Edits to a minibinder against a stress-response A/B barrel protein

The target was a stress-response A/B barrel domain-containing protein from Actinomycetes, possibly a single domain of it.

Target sequence: MIYHGNRFTFRPGVPREQLDQALESLRNQGRAIPSVRSFVVGRDHGGEFEWGATFVIDDLDGYWEYLVHPSHLHTDRVGLPLVDRFESFDITDDPDPEFGAKVAALHRRRFESDPELTALITGLGSYTGSGAPAPRQG

Starting binder sequence: MRERLRAFFASLVREAPGLDREARRRVDEARRDELVGILKDALASGEGFDVDVFFEELQRARAALEEDERRRRQ

Structure prediction before any mutation:
């Protein structure tokens, strides 16, 4: 079982209607994507971020279905331009010591196949966590 | 791809101030289209699209922008 999620903060001055539409698109992911068992979208408390979403997914096959689903792509297109700080996380009871590397590989595969999505992340003030590509050491 | 990305990100530092909302939207859209073109060319070249190089250059550009802002405050 994988608890996949995001914590984020919107850019200053985003109109309320666009903010609400982005949040509703996240809820639509939870309703529309077959591999999502349950979801929460709302305020994030206790940390540096304002909002968050969590999606419960069975395994990495379901995770890939989620990543490439049209509902997820839609949220990326309408939501990412509004976001300043973005963090992804993946909490799992899967004992595989390579789980984190496998998640990162799924995200890398998606970015490398989608120049438009990759270009959208340039607008983020920061992008960290389980889905972010690791910086090259150099 | 690295050289093209570096040139692209350098051009972002020269953003024209004082644009109205519609003009800024058009500039942002054109910048995104240019970046997408760079990435598509890399993908088509047979080299492939290296997301590690992309992210490294993005982080370099972000750090340069933050340093430039810090100098202006002094």

All structures and binding effects reported here were predicted computationally, and none was measured.

For the K40S mutant, predicted binding was essentially unchanged from the starting design, which served as the template. Lys40, in the binder's second helix, packed against target Pro115, whereas the shorter serine only grazed it. Elsewhere, binder Phe49 and Phe55 gained contacts with target Pro115 and Tyr127, and binder Phe9 lost target Thr122. The lysine's packing appeared dispensable, but the edit was not kept.

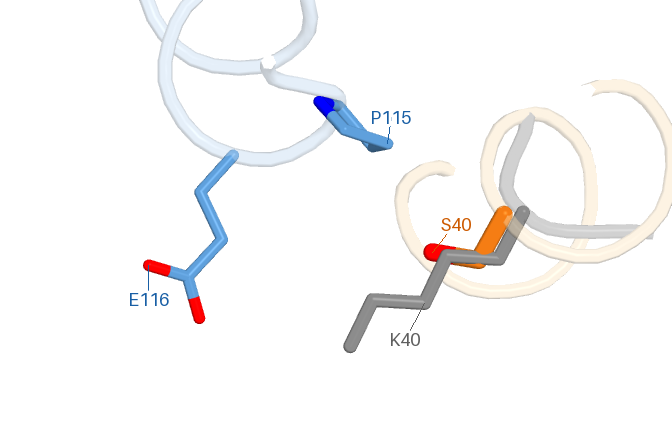
K40S beside target Pro115 and Glu116, with the old side chain in gray, the new one in orange and target residues in blue. Throughout, dashed lines are the polar contacts of just the one model drawn; the discussion ignores those that don't recur across predictions.

R21P counted as a neutral edit for predicted binding. Neither arginine nor proline made steady target contact at this position in the second helix, which probably explained the tolerance. Binder Val51 lost its packing against target Pro133 without evident cost. The template was retained.

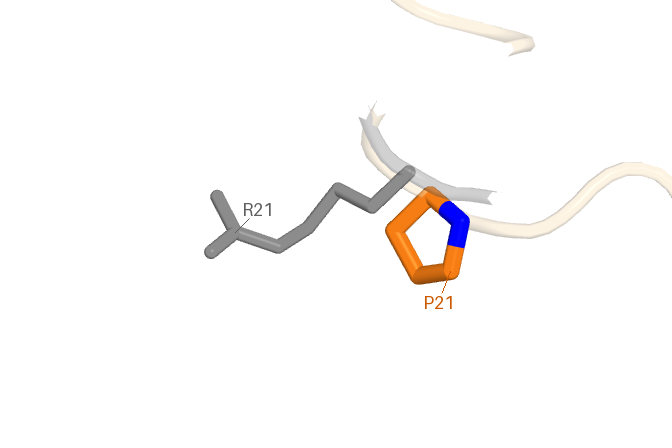
R21P, with no target residue near enough to be drawn.

The R62K mutant was predicted to bind about as well as the template. Arg62, in the third helix, brushed target Gly125, and lysine kept the positive charge while lightly touching Thr122, Leu124 and Gly125. Binder Lys40 gained a salt bridge to target Glu116, and binder Phe9 lost Thr122. These shifts brought no net benefit, and the edit was set aside.

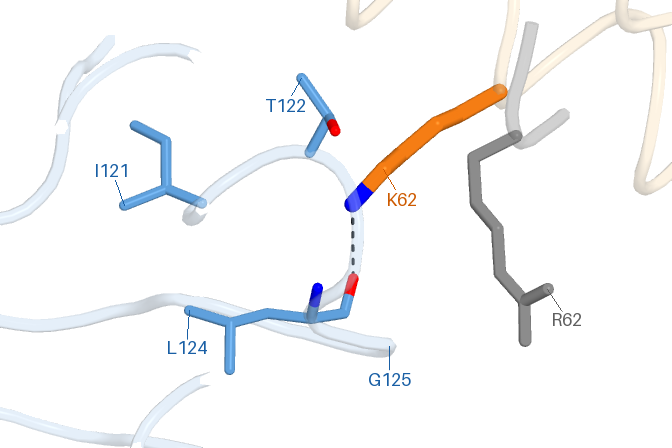
R62K with target Ile121, Thr122, Leu124 and Gly125.

The next mutant carried L35Y, V51A and L58I, and the computed verdict was strongly destabilizing for binding. In the template, Leu35 in the second helix packed on target Ala119. In the third helix, Val51 lay against target Phe111, Glu112 and Pro133, and Leu58 against Thr122. The mutant could not be placed reliably on the target, so its contacts were unknown. Added bulk at 35, a gap at 51 or altered branching at 58 could each have disturbed the fit.

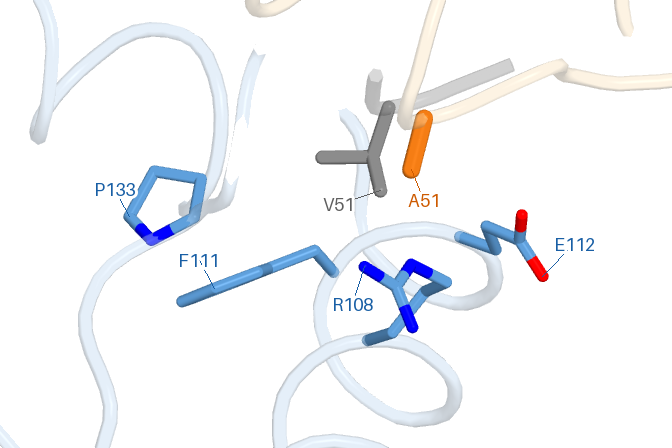
V51A with target Arg108, Phe111, Glu112 and Pro133.

Engineered into the template, R32V, L35N and V51L greatly loosened predicted binding. Binder Arg32, in the second helix, had only skimmed target Ala119 and Leu120, whereas Leu35 and Val51 had been packed into the interface. No dependable model of the complex emerged. A polar asparagine against Ala119 or a longer leucine near Phe111 may have fitted poorly, but the effects could not be separated.

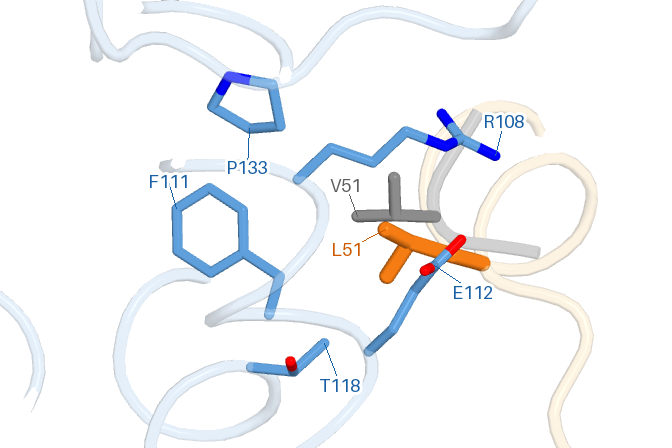
V51L with target Arg108, Phe111, Glu112, Thr118 and Pro133.

With V36A, L39F and D52E, predicted binding deteriorated relative to the template. In the binder's second helix, Val36 had packed on target Glu116, and Leu39 on Pro115 and Thr118. Asp52, in the third helix, had formed a salt bridge with target Arg108. The mutant's position on the target was uncertain. Glutamate preserved the charge at 52, so the size changes at 36 and 39 were plausible causes, although this mutant isolated neither.

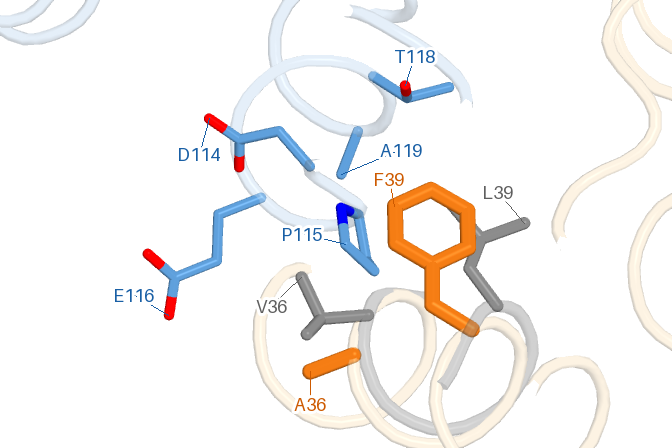
L39F and V36A laid onto the earlier design's pose, with target Asp114, Pro115, Glu116, Thr118 and Ala119.

L58W amounted to a neutral edit for predicted binding. Binder Leu58 packed on target Thr122, and the larger tryptophan kept that contact while also reaching Ile121 and Tyr127. The site evidently had room for an aromatic ring, but the wider contact gave no clear advantage and was not carried forward.

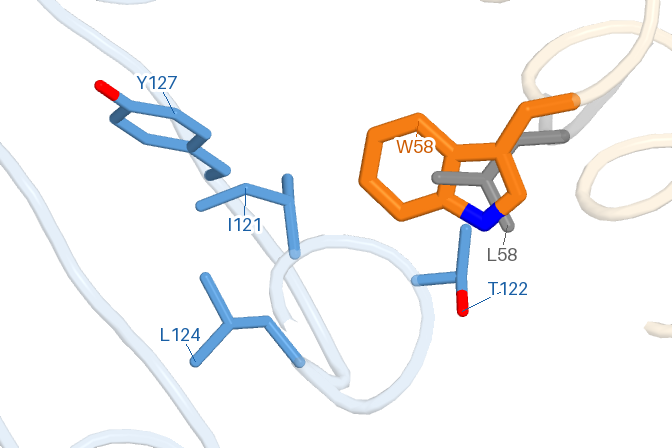
L58W with target Ile121, Thr122, Leu124 and Tyr127.

The mutant combining R32N, F49N and V51K was predicted to bind far worse. Beyond replacing the lightly engaged Arg32, it altered Val51 and Phe49, a residue in the loop before the third helix that packed on target Phe111, Glu112 and Thr118. No trustworthy pose was obtained. Polar and charged groups probably suited the surface around Phe111 poorly, since burying them costs hydration.

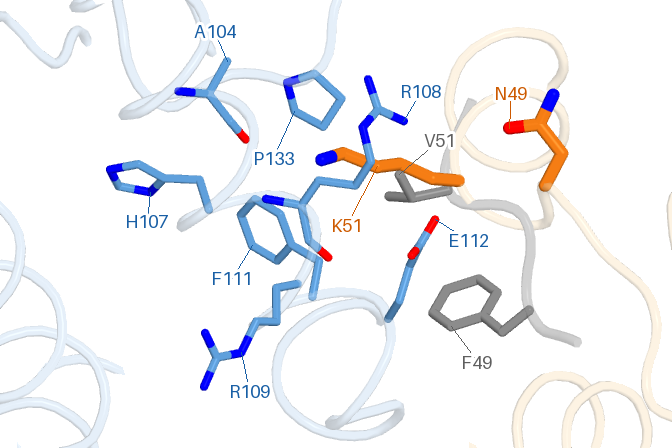
V51K and F49N laid onto the earlier design's pose, with target Ala104, His107, Arg108, Arg109, Phe111, Glu112 and Pro133.

For L39F alone, the computed verdict was destabilizing for binding. The leucine had rested on target Pro115 and Thr118, and the mutant gave no reliable arrangement with the target. Phenylalanine is also hydrophobic, so its larger, flatter shape was the likely difficulty. This edit could by itself have accounted for the decline in the triple mutant that contained it.

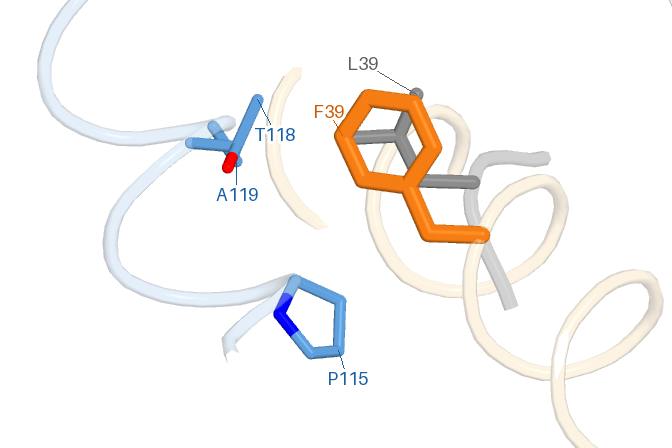
L39F with target Pro115, Thr118 and Ala119.

Introduced singly into the template, F49N sharply weakened predicted binding. A small amide replaced the ring that had covered target Phe111, Glu112 and Thr118, and the complex could no longer be modelled with confidence. Phe49 thus appeared to be a hydrophobic anchor, and its replacement was enough for a loss as severe as that of the earlier mutant containing F49N.

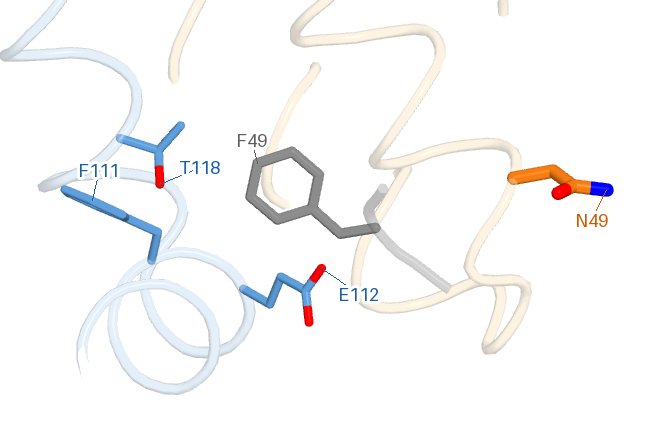
F49N laid onto the earlier design's pose, with target Phe111, Glu112 and Thr118.

With K40M, V51F and E56Y, predicted binding fell far below that of the template, and the binding geometry was unresolved. Binder Lys40 had packed on target Pro115 but had tolerated serine, and Glu56, in the third helix, had no steady target contact. Crowding by phenylalanine at 51, where valine met target Phe111, Glu112 and Pro133, was therefore a reasonable but unproven explanation.

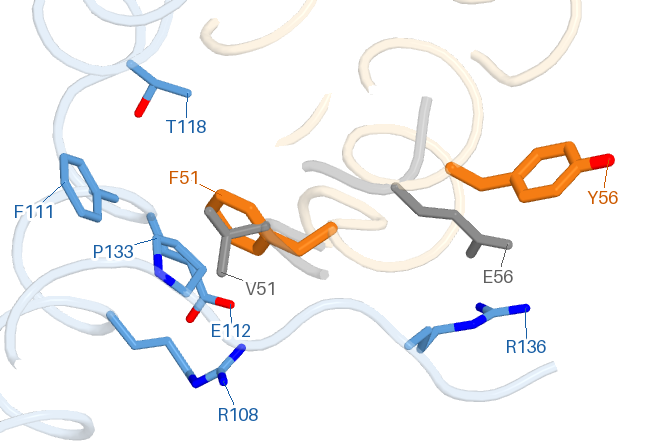
V51F and E56Y laid onto the earlier design's pose, with target Arg108, Phe111, Glu112, Thr118, Pro133 and Arg136.

L39Q represented a downgrade to predicted binding. Glutamine put a polar amide where leucine had packed on target Pro115 and Thr118, and the resulting pose was too uncertain to interpret. Together with L39F, this suggested that the position needed both nonpolar character and a leucine-like shape.

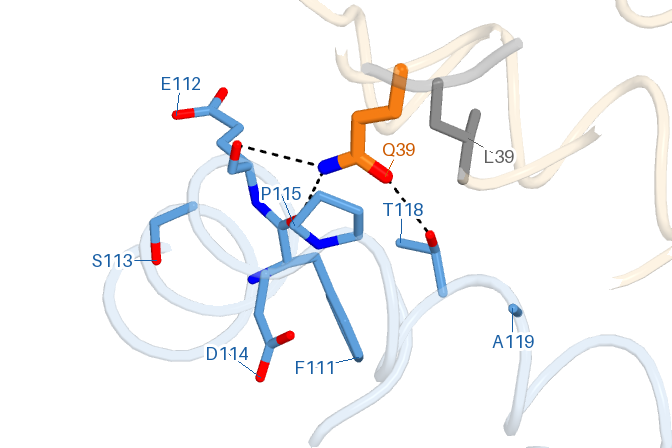
L39Q with target Phe111, Glu112, Ser113, Asp114, Pro115, Thr118 and Ala119.

The D50S mutant was predicted to bind far better than the template. Asp50, in the binder loop between Phe49 and Val51, had held a negative charge close to target Glu112. The uncharged serine made only slight contact with that residue. Binder Lys40 gained a salt bridge to target Glu116, while binder Phe49 and Phe55 gained packing on target Pro115 and Tyr127. Each of those contacts had also appeared in a neutral mutant, so relief of charge repulsion was the more likely source of the gain. This mutant became the template.

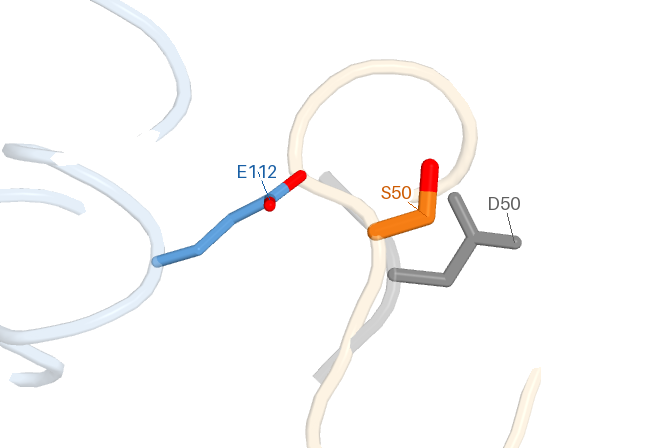
D50S with target Glu112.

For P17A, D28F and E47K together, the computed verdict was stabilizing for binding. Binder loop positions 17 and 47 had no steady target contact before or after. In the second helix, Asp28 had none either, and Phe28 just reached target Thr122. Binder Arg32 now packed on target Ala119, while binder Arg25 approached the like-charged target Arg11. These contacts did not clearly explain the improvement, and no single edit could be credited. All three were carried into the template.

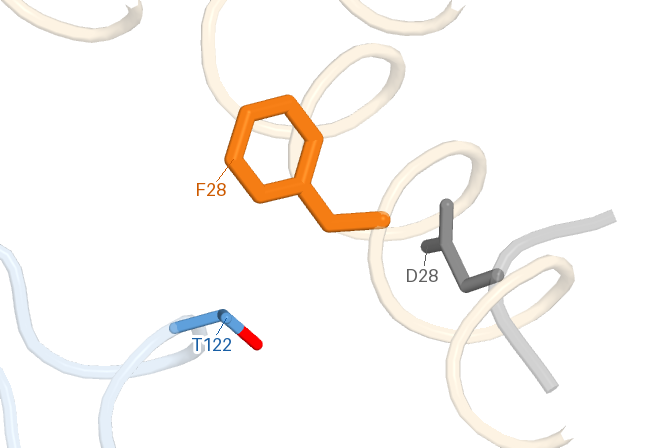
D28F with target Thr122, the old binder laid onto the new pose.

Engineered into this template, F49S loosened predicted binding. The phenylalanine had packed on target Glu112, Pro115 and Thr118, whereas serine scarcely met Glu112. Neighboring Val51 lost its backbone hydrogen bond to Glu112 and its packing on target Pro133, although binder Phe55 gained contact with target Phe111. As with F49N, a small polar residue apparently could not replace the ring, which may also have steadied the adjoining residues. Phe49 was retained.

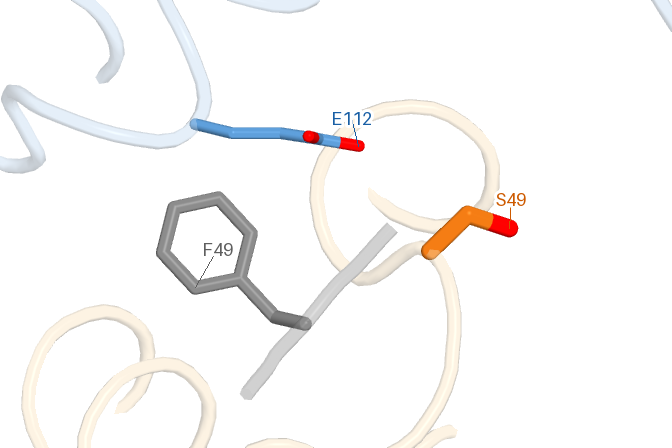
F49S with target Glu112, the old binder laid onto the new pose.

For R25Q, predicted binding remained about level with the template. Arg25, in the second helix, packed against target Arg11 despite their like charges and formed a salt bridge with target Asp84. Glutamine kept the packing and hydrogen-bonded to Arg11 but gave up the salt bridge. Binder Asp52 also gained packing on target Ala134 and a salt bridge to Arg136. The loss of an attraction may have offset the loss of a repulsion, and the edit was not adopted.

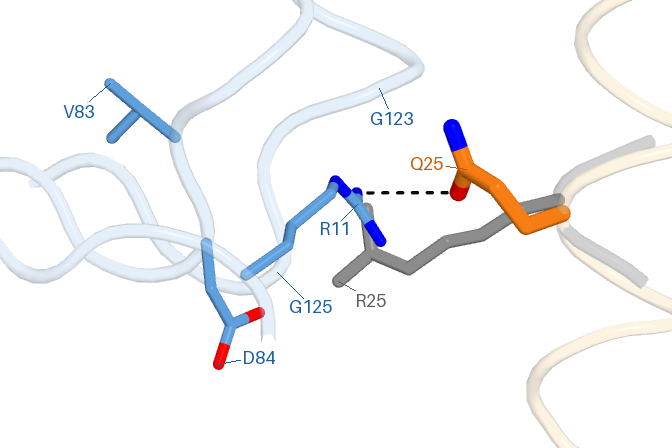
R25Q with target Arg11, Val83, Asp84, Gly123 and Gly125.

The best design overall carried P17A, D28F, E47K and D50S. It was predicted to bind far better than the starting design, with a confidently modelled interface.

Final binder sequence: MRERLRAFFASLVREAAGLDREARRRVFEARRDELVGILKDALASGKGFSVDVFFEELQRARAALEEDERRRRQ

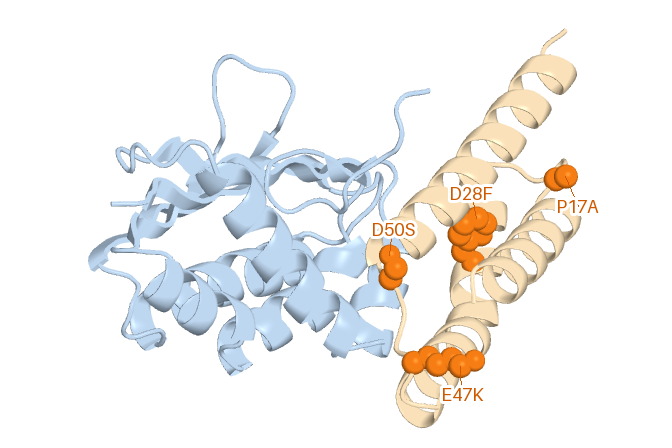
The whole final complex, with the target in pale blue, the binder in pale orange and side chains that differ from the start as orange spheres.

The predictions favored a binder that covered the target's helical surface from Phe111 to Thr122 with well-fitted nonpolar side chains. Single edits supported an aromatic ring at binder position 49, against target Glu112, Pro115 and Thr118, and leucine at 39, against Pro115 and Thr118. Binder Leu35, Val36, Leu43, Val51, Phe54, Phe55 and Leu58 extended the packing, which reached target Tyr127 and Pro133. Position 58 also accepted tryptophan. Val51 seemed worth preserving, since every mutant that replaced it fared far worse, although it was never changed alone.

At the margins, the predictions favored an uncharged serine at binder position 50, beside target Glu112, and the combination of Ala17, Phe28 and Lys47. The final model had salt bridges from binder Arg21 and Arg25 to target Asp84, from Glu29 to Arg11 and from Lys40 to Glu116, but the single edits at 21, 25, 40 and 62 were neutral in the templates tested. The features to avoid, on these predictions, were a negative charge at 50, a small polar residue at 49, and an aromatic or polar residue at 39.